Editing an Antibody Fv Against a Bacterial GAF Domain-Containing Protein

The target, a bacterial GAF domain-containing protein: MSGERIRQQVDHCLEEFRAGGLTEVSLQGILTALDESATERQDLLYLQAATTSVAGEVVGMLLVQDGEVSEGPPDPDEWPYPTVLAAMQDGWRVIQFPNLALMMDESRTFGLGGEFILEKWR

The starting Fv, numbered sequentially along each chain: VH: EVQLQQSGPELVKPGASVKVSCKASGYTSTSYSIYWVKQNHGESLEWIAYIDTYDDYTFYNQKFQGKATVTLDKSSSTAFMHLNSLTSEDSAVYYCARWSRKSDFWGQGTLVTVSA VL: QAVVTQESALTTSPGETVTLTCRSSTGGGSAGRYANWVQEKPDHLFSGLIGVFNKLYPGVPARFSGSLTGDKAVLTITGAQTEDEAIYFCALLHNGLWVFGGGTKLTVL

Folding the sequences together gives this model.
């Protein structure tokens, strides 16, 4: 999306240049398109899985988008991703896996599954 | 509806082994976990291990490394937990459970009593 | 000592509102953010009550609710009934993993 808009603006400037009427406004439009491409937003997806595997069943979700936190649909059958792997296949990138080293702490750790944190830029 | 049926109570002598079974029924998902929990009388729950039904991945609480072994027979939808070299400290009720998006389903428990 | 702490015992009466708490000793990371609650009734009958993010499981009576207050998870029973006499366990997310509490024995007189 952002690359297409930059290309379109450059093509416009070239048309004006060839006609002998290139304007500062049109050149400034290239800078505006560049600035718009730099405003991508990070979305976060917190998935709780029944195991520490990406193939484990998702048992909870939280979506952070545009500064708002939402909890998937009330009916779990309507959640978009049955597994972490399904979310990865839909373009989400895991930025935090459950830390298995903490599960090896002999003095304190008792786990049922784990939390995955994923990101997507849009 | 998911149901977990465990094998019956075990009375054994110190040094023996037991194998607890957990038969699962009513599944609609092909990827889930079975986890195992120990409950001593009047004490908190201690998770033991889990096994992932997709690739048989297992993970153990370090406290139970070498004591417990979990396995899965996919053809019978039955998970197993083997406890070896039993002592009186192993006397407890043992549960299998499945944590799902719709509920946390538990077996009825298996009492293991280790008595000289 | 315990990573996840619950009251050992509470007593209430039918019709009263009672709150059970579940706290992580460290409070760090995602710990204490949300709880999974299970009920143990006599004869080792375990059933799920509240899933992650305070979702009430289907079929659980509406008198049960979960919330997060400060650094602790809270299970509220609004208008307790005699059949609610049970042991209640929570599990909290601690350092990316879910950890059981010690359980609260609720007596309903």
């Amino acid at each position: 999306m952002s690359g297409e808009r930059i290309r379109q603006q450059v093509d416009h400037c070239l048309e004006e240049f060839r006609a002998g009427g290139l304007t500062e406004v049109s050149l400034q439009g290239i800078l505006t398109a560049l600035d718009e491409s730099a405003t991508e937003r990070q979305d976060l997806l917190y998935l709780q899985a029944a195991t520490t595997s990406v193939a484990g069943e998702v048992v909870g979700m939280l979506l952070v988008q545009d500064g708002e936190v939402s909890e998937g649909p009330p009916d779990p059958d309507e959640w978009p991703y049955p597994t972490v792997l399904a979310a990865m296949q839909d373009g989400w990138r895991v930025i935090q896996f459950p830390n298995l080293a903490l599960m090896m702490d002999e003095s304190r750790t008792f786990g049922l599954g784990g939390e995955f944190i994923l990101e997507k830029w849009r | 509806e998911v149901q977990l049926q465990q094998s019956g109570p075990e009375l054994v002598k110190p040094g023996a082994s037991v194998k607890v079974s957990c038969k699962a029924s009513g599944y609609t998902s092909t990827s889930y976990s079975i986890y195992w929990v120990k409950q001593n009388h009047g004490e908190s729950l201690e998770w033991i291990a889990y096994i992932d039904t997709y690739d048989d991945y297992t993970f153990y609480n370090q406290k139970f490394q070498g004591k417990a072994t979990v396995t899965l027979d996919k053809s019978s939808s039955t998970a197993f937990m083997h406890l070896n070299s039993l002592t009186s400290e192993d006397s407890a009720v043992y549960y299998c459970a499945r944590w799902s998006r719709k509920s946390d389903f538990w077996g009825q428990g298996t009492l293991v009593t280790v008595s000289a | 000592q315990a990573v996840v702490t619950q009251e050992s015992a509470l007593t209430t009466s039918p019709g009263e509102t009672v709150t059970l708490t579940c706290r992580s000793s460290t409070g760090g990371g995602s710990a204490g953010r949300y709880a999974n609650w299970v009920q143990e009734k006599p004869d080792h009958l375990f059933s799920g009550l509240i899933g992650v993010f305070n979702k009430l499981y289907p079929g659980v009576p509406a008198r049960f609710s979960g919330s997060l207050t400060g650094d602790k998870a809270v299970l509220t029973i609004t208008g307790a009934q005699t059949e609610d006499e049970a042991i209640y366990f929570c599990a909290l997310l601690h350092n990316g993993l879910w950890v059981f509490g010690g359980g609260t024995k609720l007596t309903v007189l």

Every structure and binding outcome here is a prediction, with no laboratory measurement behind it.

Does heavy-chain D52H improve binding over the starting design, our initial baseline? Prediction: No, it is a regression. In CDR-H2, D52 rests against target T51. With histidine there, the Fv has no reliable modelled placement. A bulkier ring without the negative charge may fit poorly, though no new contacts are available to confirm this.

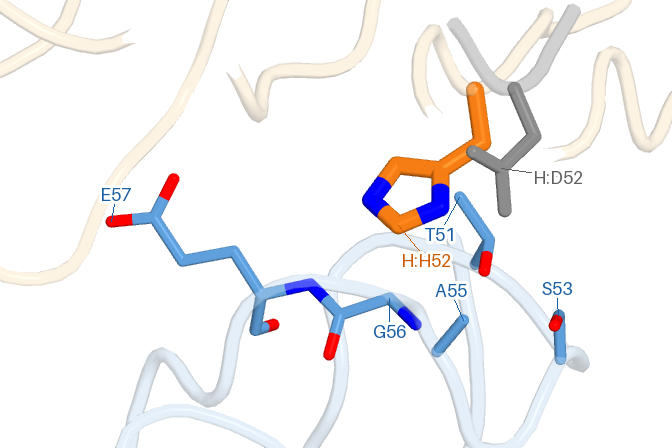
Heavy-chain D52H laid onto the baseline pose near target T51, S53 and A55, with the old side chain gray, the new one orange and target residues blue. Only one of the repeated predictions is pictured each time, with dashes for its possible hydrogen bonds; the description keeps to bonds found in a majority of the models.

Is heavy-chain S33P good or bad for binding? Prediction: Bad. This CDR-H1 serine only grazes target A50 and T51, whereas proline packs against both. Heavy-chain W47 gains target L112 but loses M103, and heavy-chain F59 loses target L100. Closer local packing seems to come at the expense of hydrophobic contacts farther away.

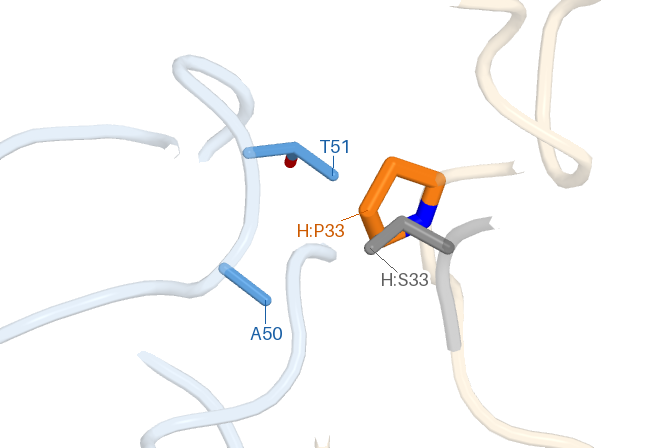
Heavy-chain S33P beside target A50 and T51.

Is light-chain K55Q an improvement or a regression in binding? Prediction: An improvement. The CDR-L2 lysine brushes target G72, P73, P74 and W79, and the neutral glutamine makes no lasting contact. Elsewhere, light-chain R33 gains a salt bridge to target E115 and packing on Q48, while light-chain F53 trades target Q48 for P76. Light-chain V52 leaves target G60, and heavy-chain Y50 loses its hydrogen bond to the target T52 backbone.

The benefit appears indirect, perhaps because removing a charge with no acidic partner lets the light chain settle differently. K55Q joins the baseline.

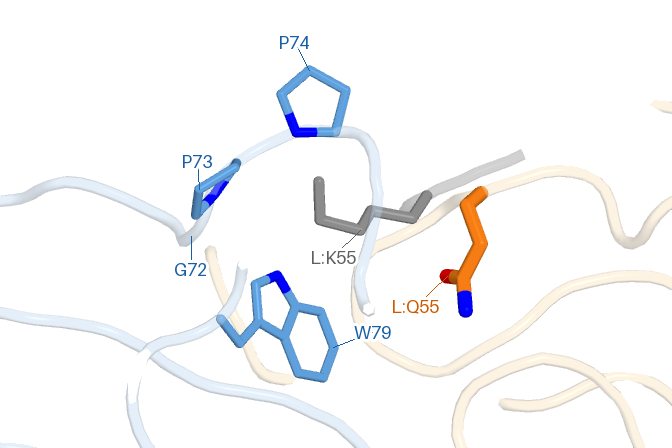
Light-chain K55Q near target G72, P73, P74 and W79.

Is binding enhanced by heavy-chain Y35Q? Prediction: No, it is greatly diminished. The tyrosine, in CDR-H1, lays its ring against target L112. Glutamine leaves the docking uncertain, probably because a flexible polar side chain cannot replace that broad surface against a leucine.

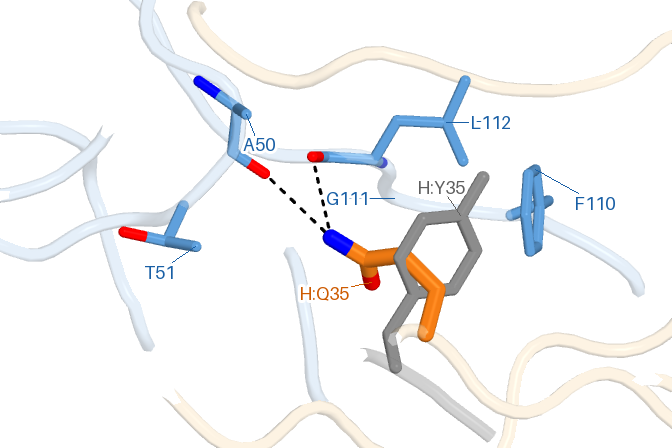
Heavy-chain Y35Q with target L112 and nearby A50, T51, F110 and G111.

Does heavy-chain R101I make binding stronger or weaker? Prediction: Much weaker. From CDR-H3, R101 forms a salt bridge and a backbone hydrogen bond with target E57. It also hydrogen-bonds to the backbone of target V58 and P82 and packs against E57, P76, W79 and P82. The isoleucine variant finds no dependable pose. Isoleucine offers hydrophobic surface but lacks arginine's reach, charge and side-chain hydrogen-bond donors, which this site seems to need.

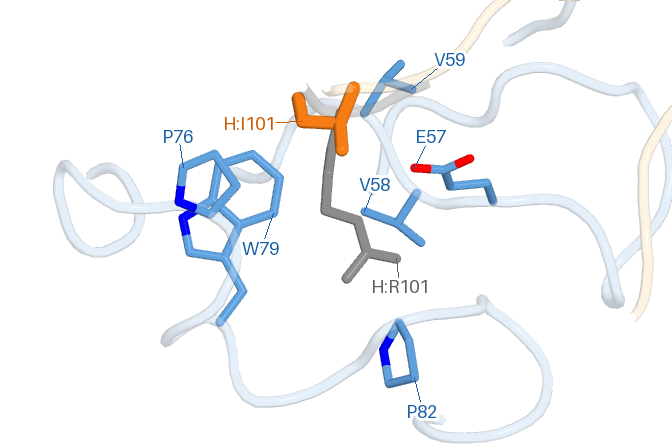
Heavy-chain R101I among target E57, V58, V59, P76, W79 and P82.

Does heavy-chain S33R help or harm binding? Prediction: It harms it severely. The baseline serine just reaches target T51, and with arginine the complex cannot be placed with confidence. Together with the proline result, this suggests that the position suits a small side chain and a less constrained backbone.

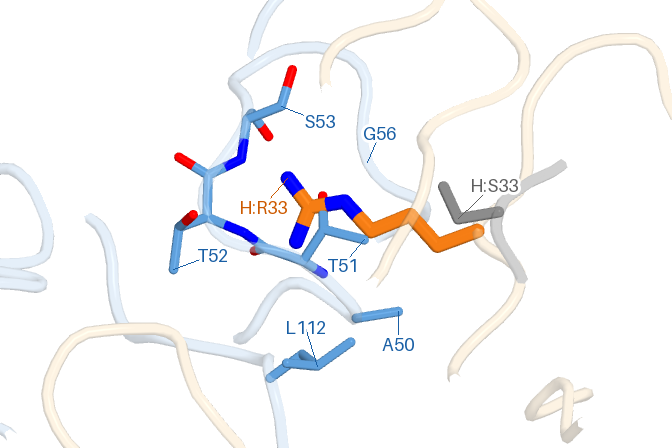
Heavy-chain S33R laid onto the baseline pose near target A50, T51 and T52.

Does light-chain L97I represent an improvement in binding? Prediction: No, a large regression. In CDR-L3, leucine packs against target L102, but isoleucine keeps no consistent contact and the Fv shifts. Heavy-chain W47 loses target M103, light-chain N95 loses target L102, and light-chain R33 loses target Q48. The two side chains are isomers, so shape is the likely cause: isoleucine branches closer to the backbone and may not reach the same surface.

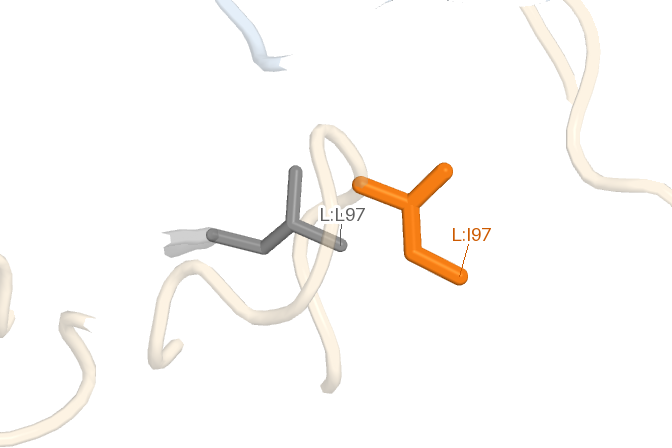
Light-chain L97I, with the old binder laid onto the new pose and no target residue close enough to draw.

Good or bad for binding: heavy-chain Y54R? Prediction: Very bad. This CDR-H2 tyrosine covers target A55 and L85, both nonpolar. The arginine variant yields no trustworthy arrangement, plausibly because a flexible, charged group is a poor substitute for a flat ring on that patch.

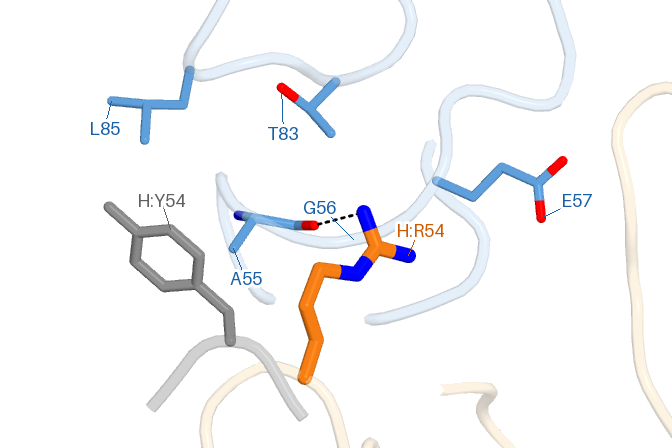
Heavy-chain Y54R near target A55, E57 and L85.

Does heavy-chain S100N bring an improvement or a regression in binding? Prediction: A steep regression. S100 makes only glancing contact with target E57 and V59, yet asparagine leaves the binding position unresolved. The contacts do not explain so large an effect. One possibility is that the larger side chain disturbs CDR-H3 between heavy-chain W99 and R101, which both engage the target closely.

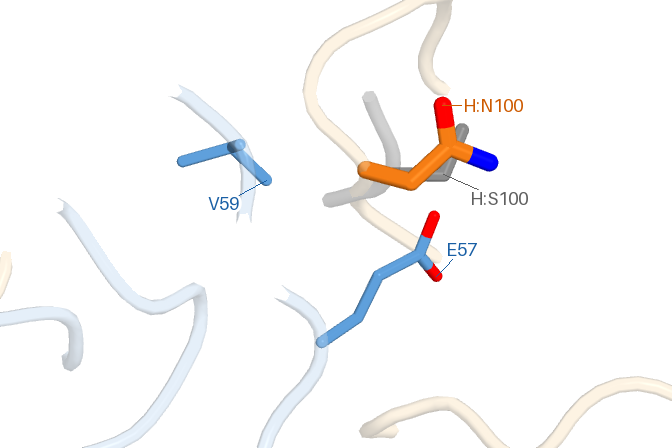
Heavy-chain S100N laid onto the baseline pose beside target E57 and V59.

Does light-chain F53N enhance binding? Prediction: Yes, it does. The CDR-L2 phenylalanine packs against target P76 and W79. Asparagine keeps the W79 contact and adds hydrogen bonds to the backbone of target M61 and E71. Heavy-chain R101 also gains a hydrogen bond to the target P76 backbone, although light-chain V52 loses target V59. A compact amide can pair with exposed backbone groups as a phenyl ring cannot, which probably outweighs the lost packing. F53N joins K55Q in the baseline.

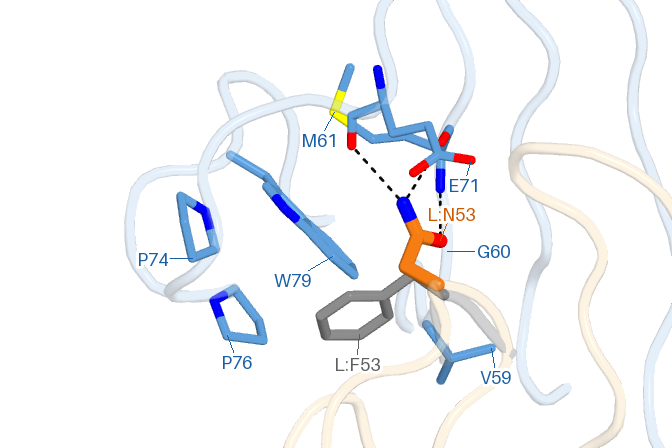
Light-chain F53N among target M61, E71, P76 and W79.

Stronger or weaker binding with light-chain A31F? Prediction: Far weaker. Neither alanine nor phenylalanine holds a contact with the target from this CDR-L1 position. Heavy-chain Y50 gains packing on target T52, but heavy-chain R98 loses its salt bridge to target E57. Light-chain N53 also loses target W79 and its bond to the E71 backbone. The added bulk may unsettle the loops, though the contacts do not show how.

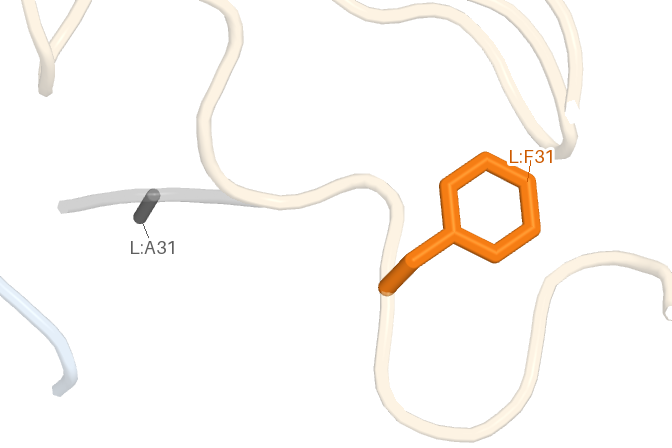
Light-chain A31F, with the old binder laid onto the new pose and no target residue within drawing range.

Is heavy-chain D52E a help or a harm to binding? Prediction: A serious harm. In this baseline, D52 hydrogen-bonds to target S53. Glutamate keeps that bond and adds packing on target T51. However, heavy-chain R101 loses its salt bridge to target E57, heavy-chain Y35 its bond to the target G113 backbone, and light-chain V52 its packing on target Q48. Histidine and glutamate are both larger than aspartate and both fare worse, so size seems to matter even when the charge is preserved.

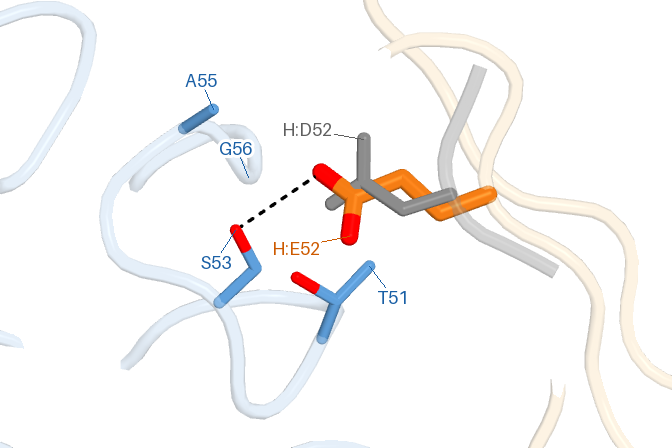
Heavy-chain D52E near target T51, S53, A55 and G56.

Does heavy-chain K102P improve binding? Prediction: No, it sets it far back. The CDR-H3 lysine forms a salt bridge with target D77, while proline has no stable partner. Light-chain Y34 gains target Q48, but heavy-chain R98 loses its bridge to target E57. Heavy-chain R101 and light-chain N53 lose their bonds to the backbone of target P82 and E71, respectively. Proline removes a charge and restricts the loop, and either could be responsible.

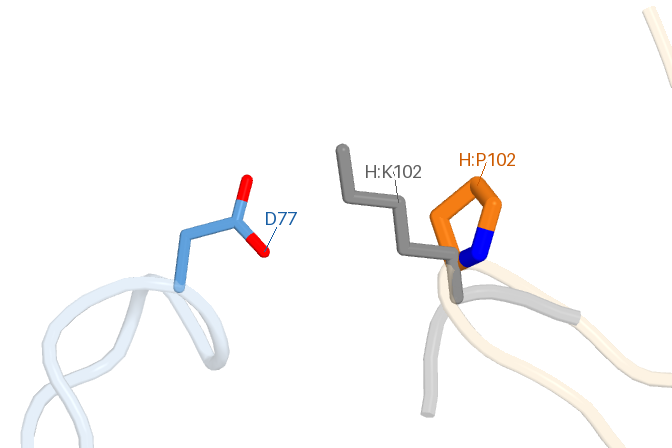
Heavy-chain K102P beside target D77.

Is light-chain N53D good or bad for binding? Prediction: Very bad. Aspartate still packs on target W79 but loses asparagine's bonds to the backbone of target M61 and E71. Heavy-chain R101 loses its bonds to the target P76 and P82 backbone, and light-chain W98 its bond to target Q48. New contacts from heavy-chain D52 to target T51 and from light-chain V52 to target V59 do not compensate.

Charged aspartate resembles asparagine in shape, but its side chain cannot donate hydrogen bonds, and it may be repelled by target E71. The amide's donor ability would explain why asparagine outperforms both aspartate and phenylalanine.

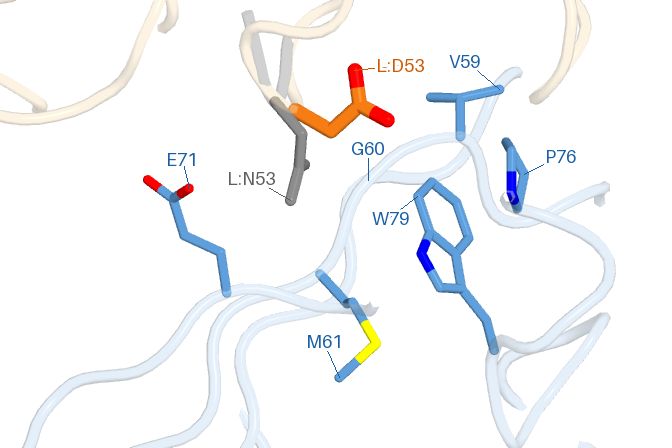
Light-chain N53D among target M61, E71, P76 and W79.

The best design overall carries light-chain K55Q and F53N. It is predicted to bind far better than the starting Fv, with moderate confidence in its modelled interface.

Its sequence: VH: EVQLQQSGPELVKPGASVKVSCKASGYTSTSYSIYWVKQNHGESLEWIAYIDTYDDYTFYNQKFQGKATVTLDKSSSTAFMHLNSLTSEDSAVYYCARWSRKSDFWGQGTLVTVSA VL: QAVVTQESALTTSPGETVTLTCRSSTGGGSAGRYANWVQEKPDHLFSGLIGVNNQLYPGVPARFSGSLTGDKAVLTITGAQTEDEAIYFCALLHNGLWVFGGGTKLTVL

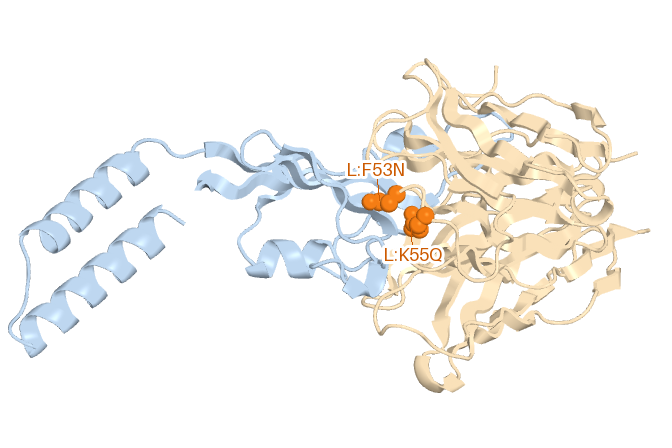
The whole final complex, with the target pale blue, the binder pale orange and the side chains that differ from the start as orange spheres.

For this target, the predictions favor positive charge facing its acidic residues: heavy-chain R98 and R101 at target E57, heavy-chain K102 at target D77, and light-chain R33 at target E115. Its nonpolar patches suit aromatic rings, with heavy-chain Y35 on target L112 and heavy-chain Y54 on target A55, as well as a leucine at light-chain 97 against target L102 and M103. Heavy-chain W47, F59 and W99 and light-chain W98 add further packing, though no candidate tests them.

In CDR-L2, the predictions favor neutral amides: asparagine at light-chain 53 to bond with the target backbone, and glutamine over lysine at light-chain 55. They favor keeping heavy-chain S33, D52 and S100 and light-chain A31 small. The edits they argue against are added bulk at those positions, proline at heavy-chain 33 or 102, and negative charge at light-chain 53. Even leucine to isoleucine or aspartate to glutamate can be costly in these models, and a new local contact may not repay those lost elsewhere.